Engineer: What surface of the target does this nanobody cover?

Analyst: It covers a patch of helices and neighbouring loops on an HMA domain-containing protein from Oscillospiraceae, where exposed leucines lie among charged side chains. However plausible they seem, all the structures and binding effects here are computed, not measured.

Engineer: The target sequence is: MARLSAYFSLEDAAGKHDAALLKRELDTLPGVTSVSVSGGGCLAVDYDTSGVRQEQIMQKVQELGFQLRDHLDGE

The starting nanobody, numbered sequentially rather than by an antibody scheme, is: EVQLLESGGGEVQPGGSLRLSCAASGFPVSKGVMSWYRQAPGKQREWVSTIIMSGRTYYAESVKGRFTISRDNAKNTLYLQMSSLRAEDTAVYYCATRIWGRIRGRRRVLGYWGQGTLVTVKP

Backbone model:
Amino acid sequence: MARLSAYFSLEDAAGKHDAALLKRELDTLPGVTSVSVSGGGCLAVDYDTSGVRQEQIMQKVQELGFQLRDHLDGE
Amino acid sequence: EVQLLESGGGEVQPGGSLRLSCAASGFPVSKGVMSWYRQAPGKQREWVSTIIMSGRTYYAESVKGRFTISRDNAKNTLYLQMSSLRAEDTAVYYCATRIWGRIRGRRRVLGYWGQGTLVTVKP
Repeated sequence: MARLSAYFSLEDAAGKHDAALLKRELDTLPGVTSVSVSGGGCLAVDYDTSGVRQEQIMQKVQELGFQLRDHLDGE
Repeated sequence: EVQLLESGGGEVQPGGSLRLSCAASGFPVSKGVMSWYRQAPGKQREWVSTIIMSGRTYYAESVKGRFTISRDNAKNTLYLQMSSLRAEDTAVYYCATRIWGRIRGRRRVLGYWGQGTLVTVKP
């Protein structure tokens, strides 16, 4: 069983309801095993590589209307 | 130009029902993450409900089973059906959205708010 973690920096800090929304929506992806959102906008997603890819997780985050910070500096 | 205009607020007895509307212009409601918030006098603004682009819905615990969020894509309108209303539901209700747009050619998530509509549940 291969478990990996993906980390995303959200440009706007998520409020408590945004954290709950992210957790519930990402939990619907097959292979996602845990989701946490810090008060500083750091999203951490644990997942099984047999069920989901990091790209699918990132796409879901963007579809929920969250701006990803990592594409602003490191491009 | 993005605009959100709430309507349908008013006075209602405890246990009563009310439907709020939010007419959107400048974007299709199906392409936004659409939310309702409320603010009682002297309190912080509180999240109530969200409908995401796929149509899946989410509710604050305090309103689950009593409130239903929905949208009509043909009328470009968001709704909040409120039932079993209680005194603690008295507040100004706001429609809000997050949508993808552009600022100086870059894709950005943009947030917009309506002006609010007052709901009063009589004691």

Assuming the Y58E/R108Y mutant were built, would it beat this baseline at binding?

Analyst: Probably not; it would fall far short. In the baseline, the binder's Y58 in CDR2 lies against target L21, R24 and E25, hydrogen-bonding to E25, while R108 in CDR3 forms a salt bridge with target E11. The mutant cannot be placed reliably. An acid near E25 and a lost salt bridge could both hurt.

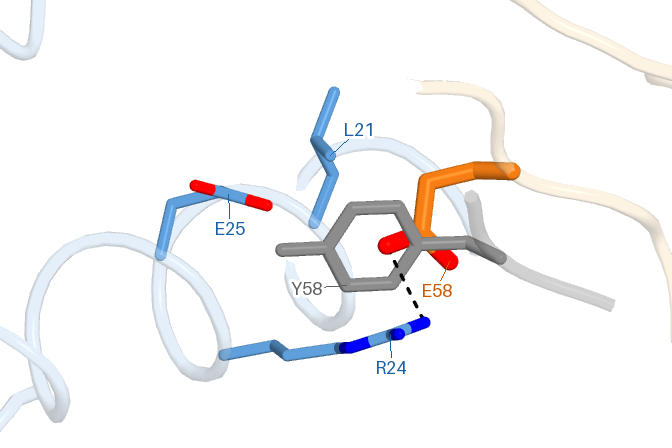
Y58E beside target L21, R24 and E25, with the old side chain gray, the new one orange and target residues blue. Here and below, any dashes link polar atoms that lie close in one sampled model; the text counts only contacts that most of the models share.

Engineer: What happens to binding when the binder carries R98S/V109I?

Analyst: It probably deteriorates sharply. In CDR3, R98 pairs with target D18, hydrogen-bonds to the G65 backbone and touches F66, while binder V109 rests on target G65 and Q67. The mutant's contacts are uncertain. Serine lacks arginine's reach and charge, though the bulkier isoleucine may contribute too.

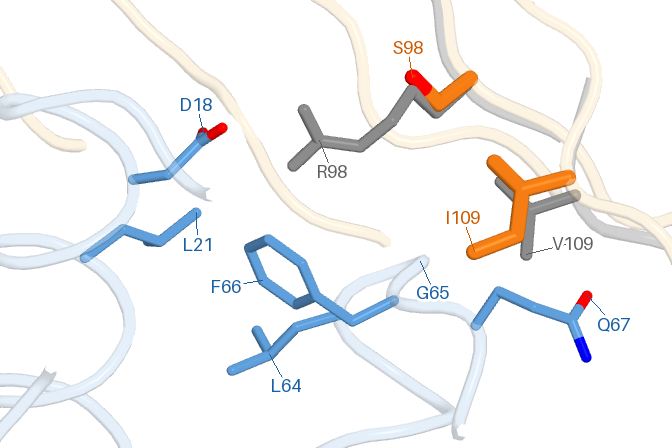
R98S/V109I overlaid on the baseline pose, near target D18, G65, F66 and Q67.

Engineer: Any binding benefit from R108L?

Analyst: None; it's a predicted liability. No dependable bound structure emerges, but leucine cannot reproduce arginine's salt bridge to target E11, which suggests that charge matters here.

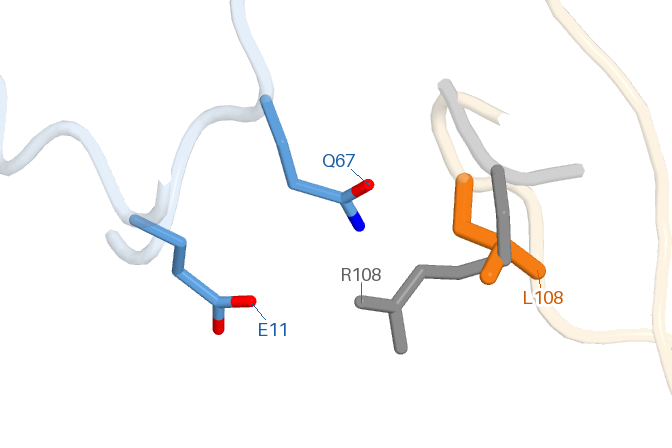
R108L with target E11 and Q67.

Engineer: Tell me what V33R/R98W does to affinity.

Analyst: It lowers predicted affinity greatly. V33 in CDR1 touches target L64, a hydrophobic partner ill suited to arginine, and tryptophan at binder position 98 gives up the charge that pairs with target D18. Either could be responsible, and the new arrangement is unresolved.

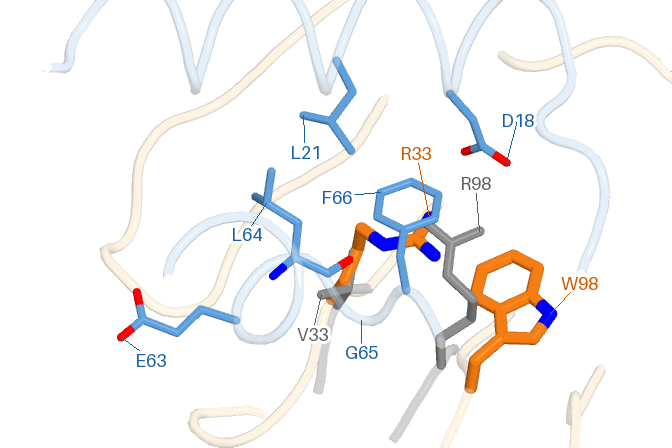
V33R/R98W overlaid on the baseline pose, near target D18, L64, G65 and F66.

Engineer: State whether R56I is favourable or unfavourable for binding.

Analyst: Strongly unfavourable, by prediction. R56 in CDR2 lies along target E25 and forms a salt bridge with it, despite the positive target K60 nearby. The mutant has no trustworthy placement, but I infer that the attraction is worth more than any relief from repulsion.

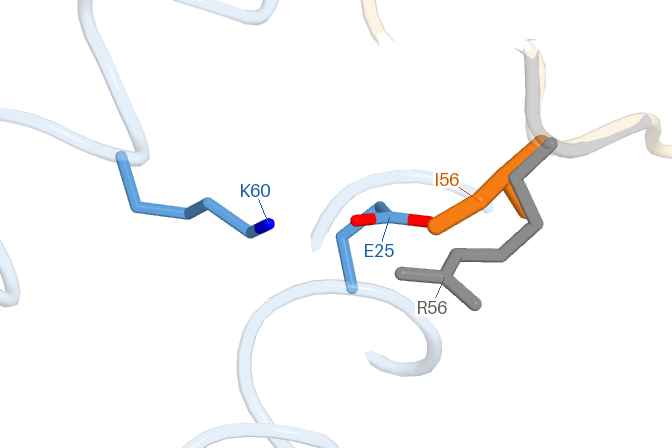
R56I overlaid on the baseline pose, with target E25 and K60.

Engineer: Characterise the effect of M53K/R56S on binding.

Analyst: Unfavourable: binding is expected to suffer. Serine also forfeits the bridge to target E25. M53 in CDR2 only grazes target E63, and lysine might find some compensation in that acid, but the mutant's geometry is too uncertain to say.

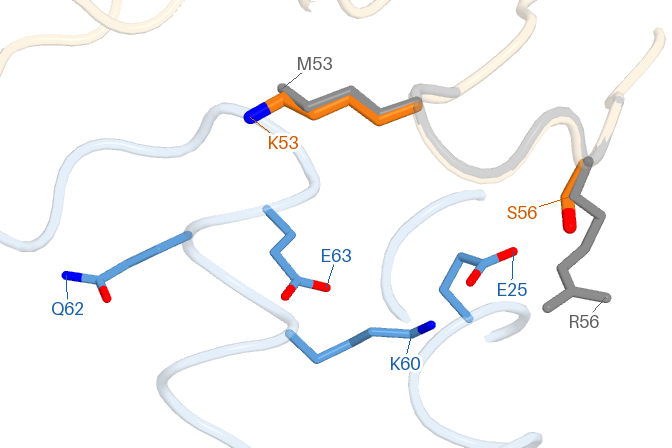
M53K/R56S overlaid on the baseline pose, with target E25, K60, Q62 and E63.

Engineer: If W100M were built, would it outdo the baseline?

Analyst: Most likely, yes, so it becomes the baseline. In CDR3, tryptophan touches target Q62 and hydrogen-bonds to its backbone; methionine keeps only the packing. Binder R98 gains packing against target G65, while framework Y37 loses target H17. Binder R56 replaces K64 as the like charge near target R24. A flexible side chain may let the binder settle better, though these mixed changes offer no clear explanation.

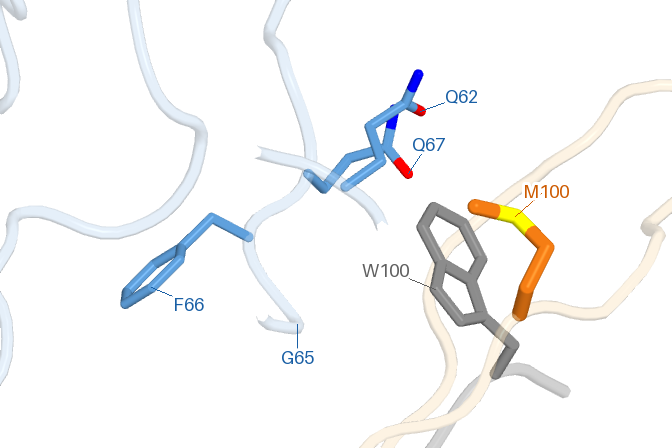
W100M with target Q62, G65, F66 and Q67.

Engineer: What happens to binding with Y58Q/I103V?

Analyst: It probably improves, and both mutations are carried forward. Q58 gives up tyrosine's contacts with target R24 and E25, keeps L21, and reaches H17, hydrogen-bonding to its backbone. The backbone of binder T57 also gains a hydrogen bond to target R24. Position 103 in CDR3 has no consistent contact either way, so Q58 looks the likelier cause, though this pair cannot establish that.

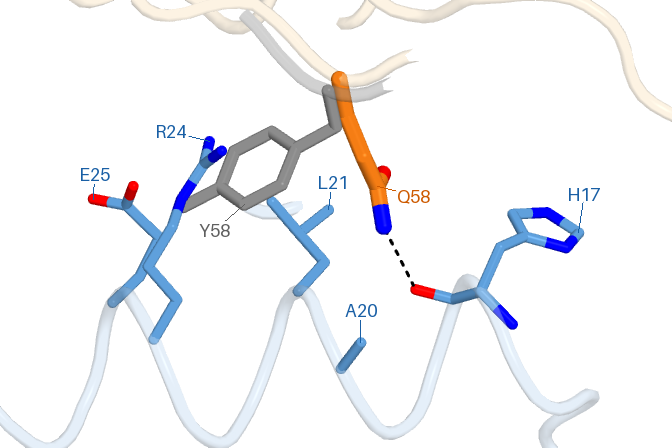
Y58Q with target H17, L21, R24 and E25.

Engineer: Any binding benefit from M53V/R104G/G111S?

Analyst: No predicted benefit, and no harm, so the baseline stays. Valine sits against target E63, which methionine only brushes, while CDR3 positions 104 and 111 make no lasting contact before or after. The extra packing brings no evident net gain.

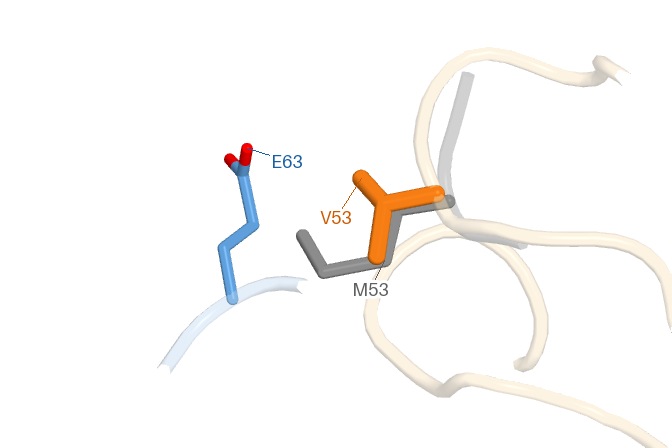
M53V beside target E63.

Engineer: Tell me what Q58Y/M100W/V109L does to affinity.

Analyst: It lowers it steeply in the prediction, leaving no reliable complex. Two mutations restore starting residues, replacing the glutamine that bonds to target H17 and the methionine now skimming target Q62. The third enlarges a valine fitted against target G65, F66 and Q67. Their shares of the loss cannot be separated.

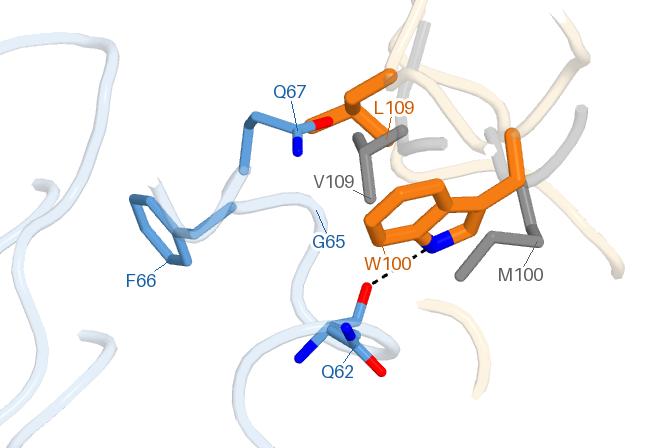
M100W/V109L with target Q62, G65, F66 and Q67.

Engineer: Assuming Q58M/R107Y/V109T were built, would it beat the baseline?

Analyst: Probably not; it would trail by a long way. In the baseline, R107 in CDR3 holds target D73 through a salt bridge and a backbone hydrogen bond. Tyrosine removes that charge, methionine removes the amide of binder Q58, and threonine makes the V109 packing site more polar. All are plausible costs, but the new contacts are unknown.

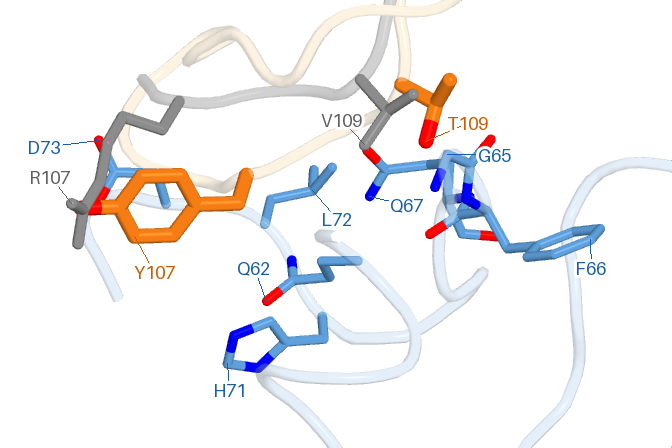
R107Y/V109T overlaid on the baseline pose, near target G65, F66, Q67 and D73.

Engineer: What happens to binding when the binder carries M53V/Q58Y/M100W?

Analyst: It probably deteriorates badly. Binder Y58, W100 and Y37 recover their hydrogen bonds to target E25, Q62 and H17 respectively, and V53 scarcely reaches target E63. Gone are the bonds from Q58 to target H17 and from T57 to target R24, plus V109's contact with target F66. Apparently, which hydrogen bonds form matters more than simply adding them.

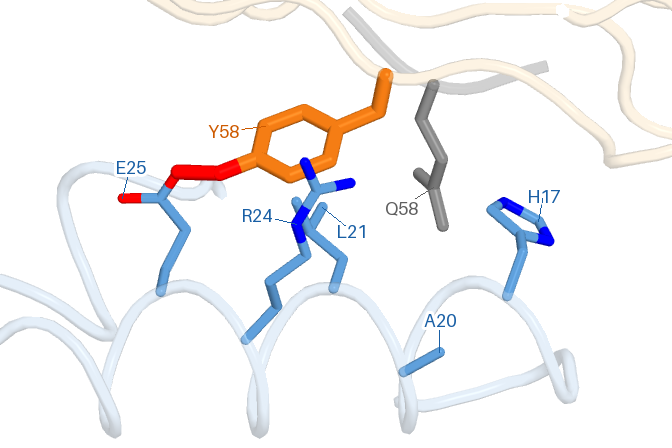
Q58Y with target H17, L21, R24 and E25.

Engineer: Any binding benefit from I99F/R104G/G111S?

Analyst: Yes, a predicted benefit, and all three join the baseline. None of these CDR3 positions touches the target consistently, before or after, so contacts don't explain it. R104G/G111S looks neutral alongside M53V, which hints that F99 helps, perhaps by shaping the loop, but it is never tested alone.

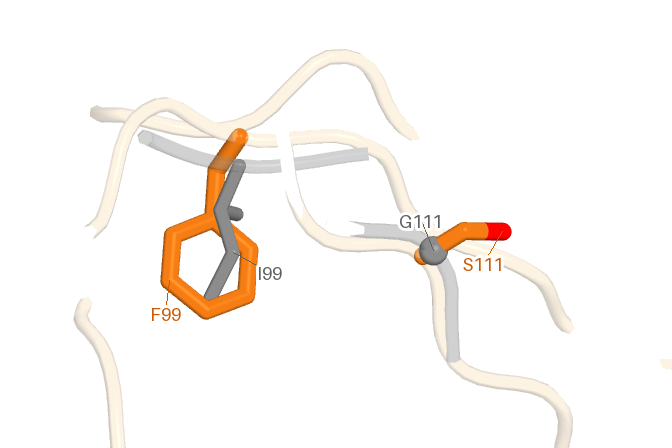
I99F/G111S, with no target residue close enough to draw.

Engineer: Tell me what I52L/T57D/R98F does to affinity.

Analyst: It cuts expected affinity severely, with no credible bound position. I52 in CDR2 fits among target L21, E25 and L64, and leucine changes that shape. T57 bonds through its backbone, so aspartate's effect is unclear. Phenylalanine cannot keep R98's salt bridge to target D18, a likely cost that is again mixed with others.

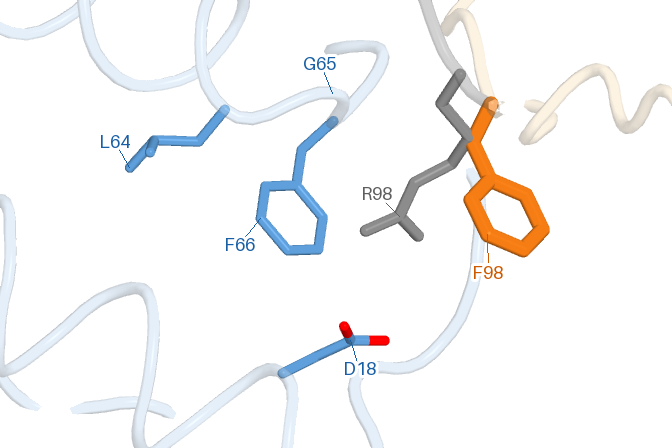
R98F overlaid on the baseline pose, with target D18, L64, G65 and F66.

Engineer: State whether Q58Y alone is favourable or unfavourable.

Analyst: Strongly unfavourable, as modelled. Tyrosine lies against target L21 and R24 and hydrogen-bonds to E25, and binder V109 gains contact with target Q62. But glutamine's bond to the target H17 backbone disappears, as does binder T57's bond to target R24. This isolates position 58 and suggests the slimmer amide both bonds well and leaves room for its neighbour.

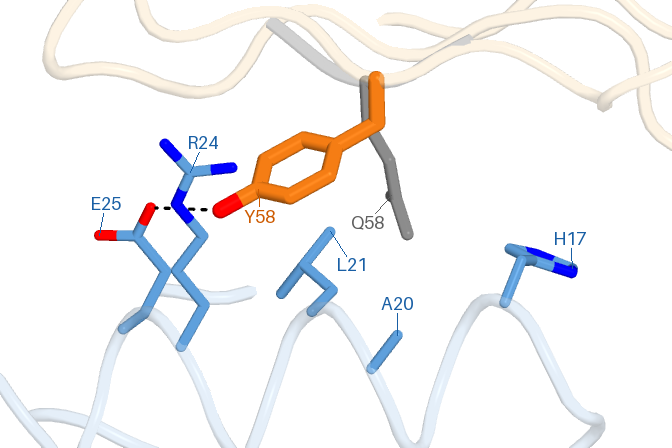
Q58Y among target H17, A20, L21, R24 and E25.

Engineer: Characterise the effect of R108Y on binding.

Analyst: Unfavourable: predicted binding suffers greatly. Arginine pairs with target E11 and rests on Q67, whereas tyrosine loses the salt bridge and hardly meets Q67. Together with R108L, this implies that neither aromatic nor aliphatic bulk replaces a long, positive side chain.

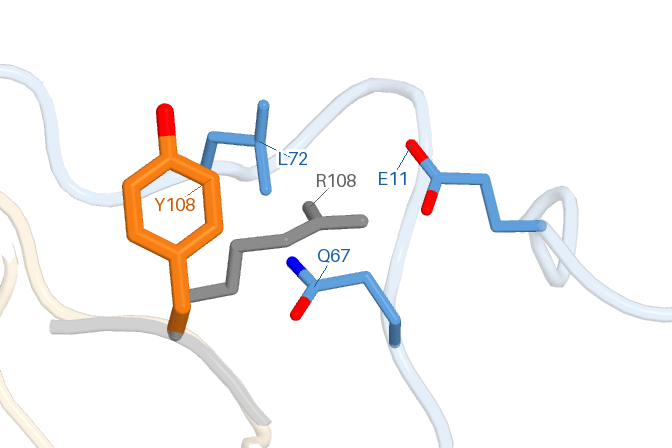
R108Y with target E11, Q67 and L72.

Engineer: If R106N were built, would it beat the baseline?

Analyst: Probably not; they'd be even, so R106 stays. This CDR3 arginine only skirts target L72 and D73, and asparagine makes no persistent contact. There seems to be little to lose here.

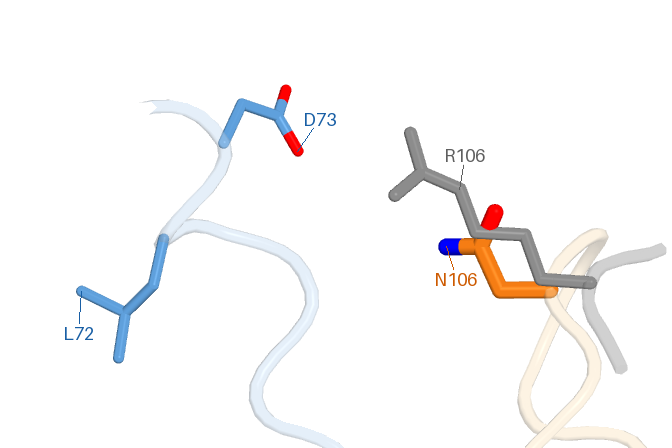
R106N with target L72 and D73.

Engineer: Which design comes out best overall?

Analyst: The one carrying Y58Q/I99F/W100M/I103V/R104G/G111S, predicted to bind far better than the start, with a confidently modelled interface: EVQLLESGGGEVQPGGSLRLSCAASGFPVSKGVMSWYRQAPGKQREWVSTIIMSGRTQYAESVKGRFTISRDNAKNTLYLQMSSLRAEDTAVYYCATRFMGRVGGRRRVLSYWGQGTLVTVKP

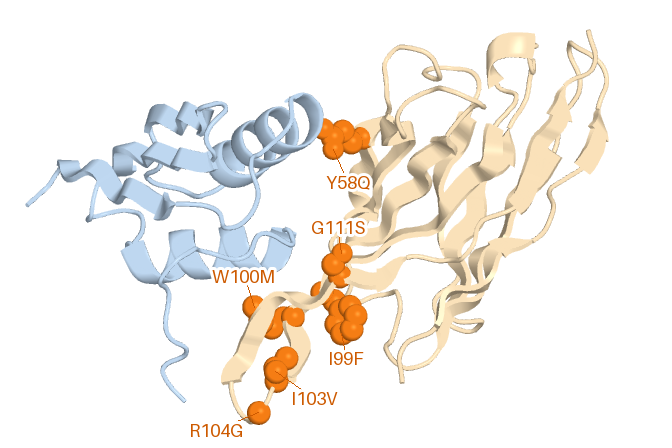
The final complex, with the target pale blue, the binder pale orange and side chains that differ from the start as orange spheres.

Engineer: What does this target want from a binder?

Analyst: The predictions favour arginines facing its acids: binder R56 at target E25, R108 at E11, R98 at D18 and R107 at D73. Single mutations support the first two pairings; the others rest on contacts and combined mutants.

They also favour glutamine over tyrosine at binder position 58, reaching the target H17 backbone while T57 bonds to target R24, and methionine over tryptophan at 100, beside target Q62. Branched hydrophobic residues supply the packing, although none is varied alone: binder V33 against target L64, I52 against L21 and L64, and V109 against G65 and Q67.

The changes to avoid, on these predictions, are neutralising the paired arginines and restoring the aromatics at 58 and 100. CDR3 positions with little target contact are more tolerant, and changing them can improve predicted binding.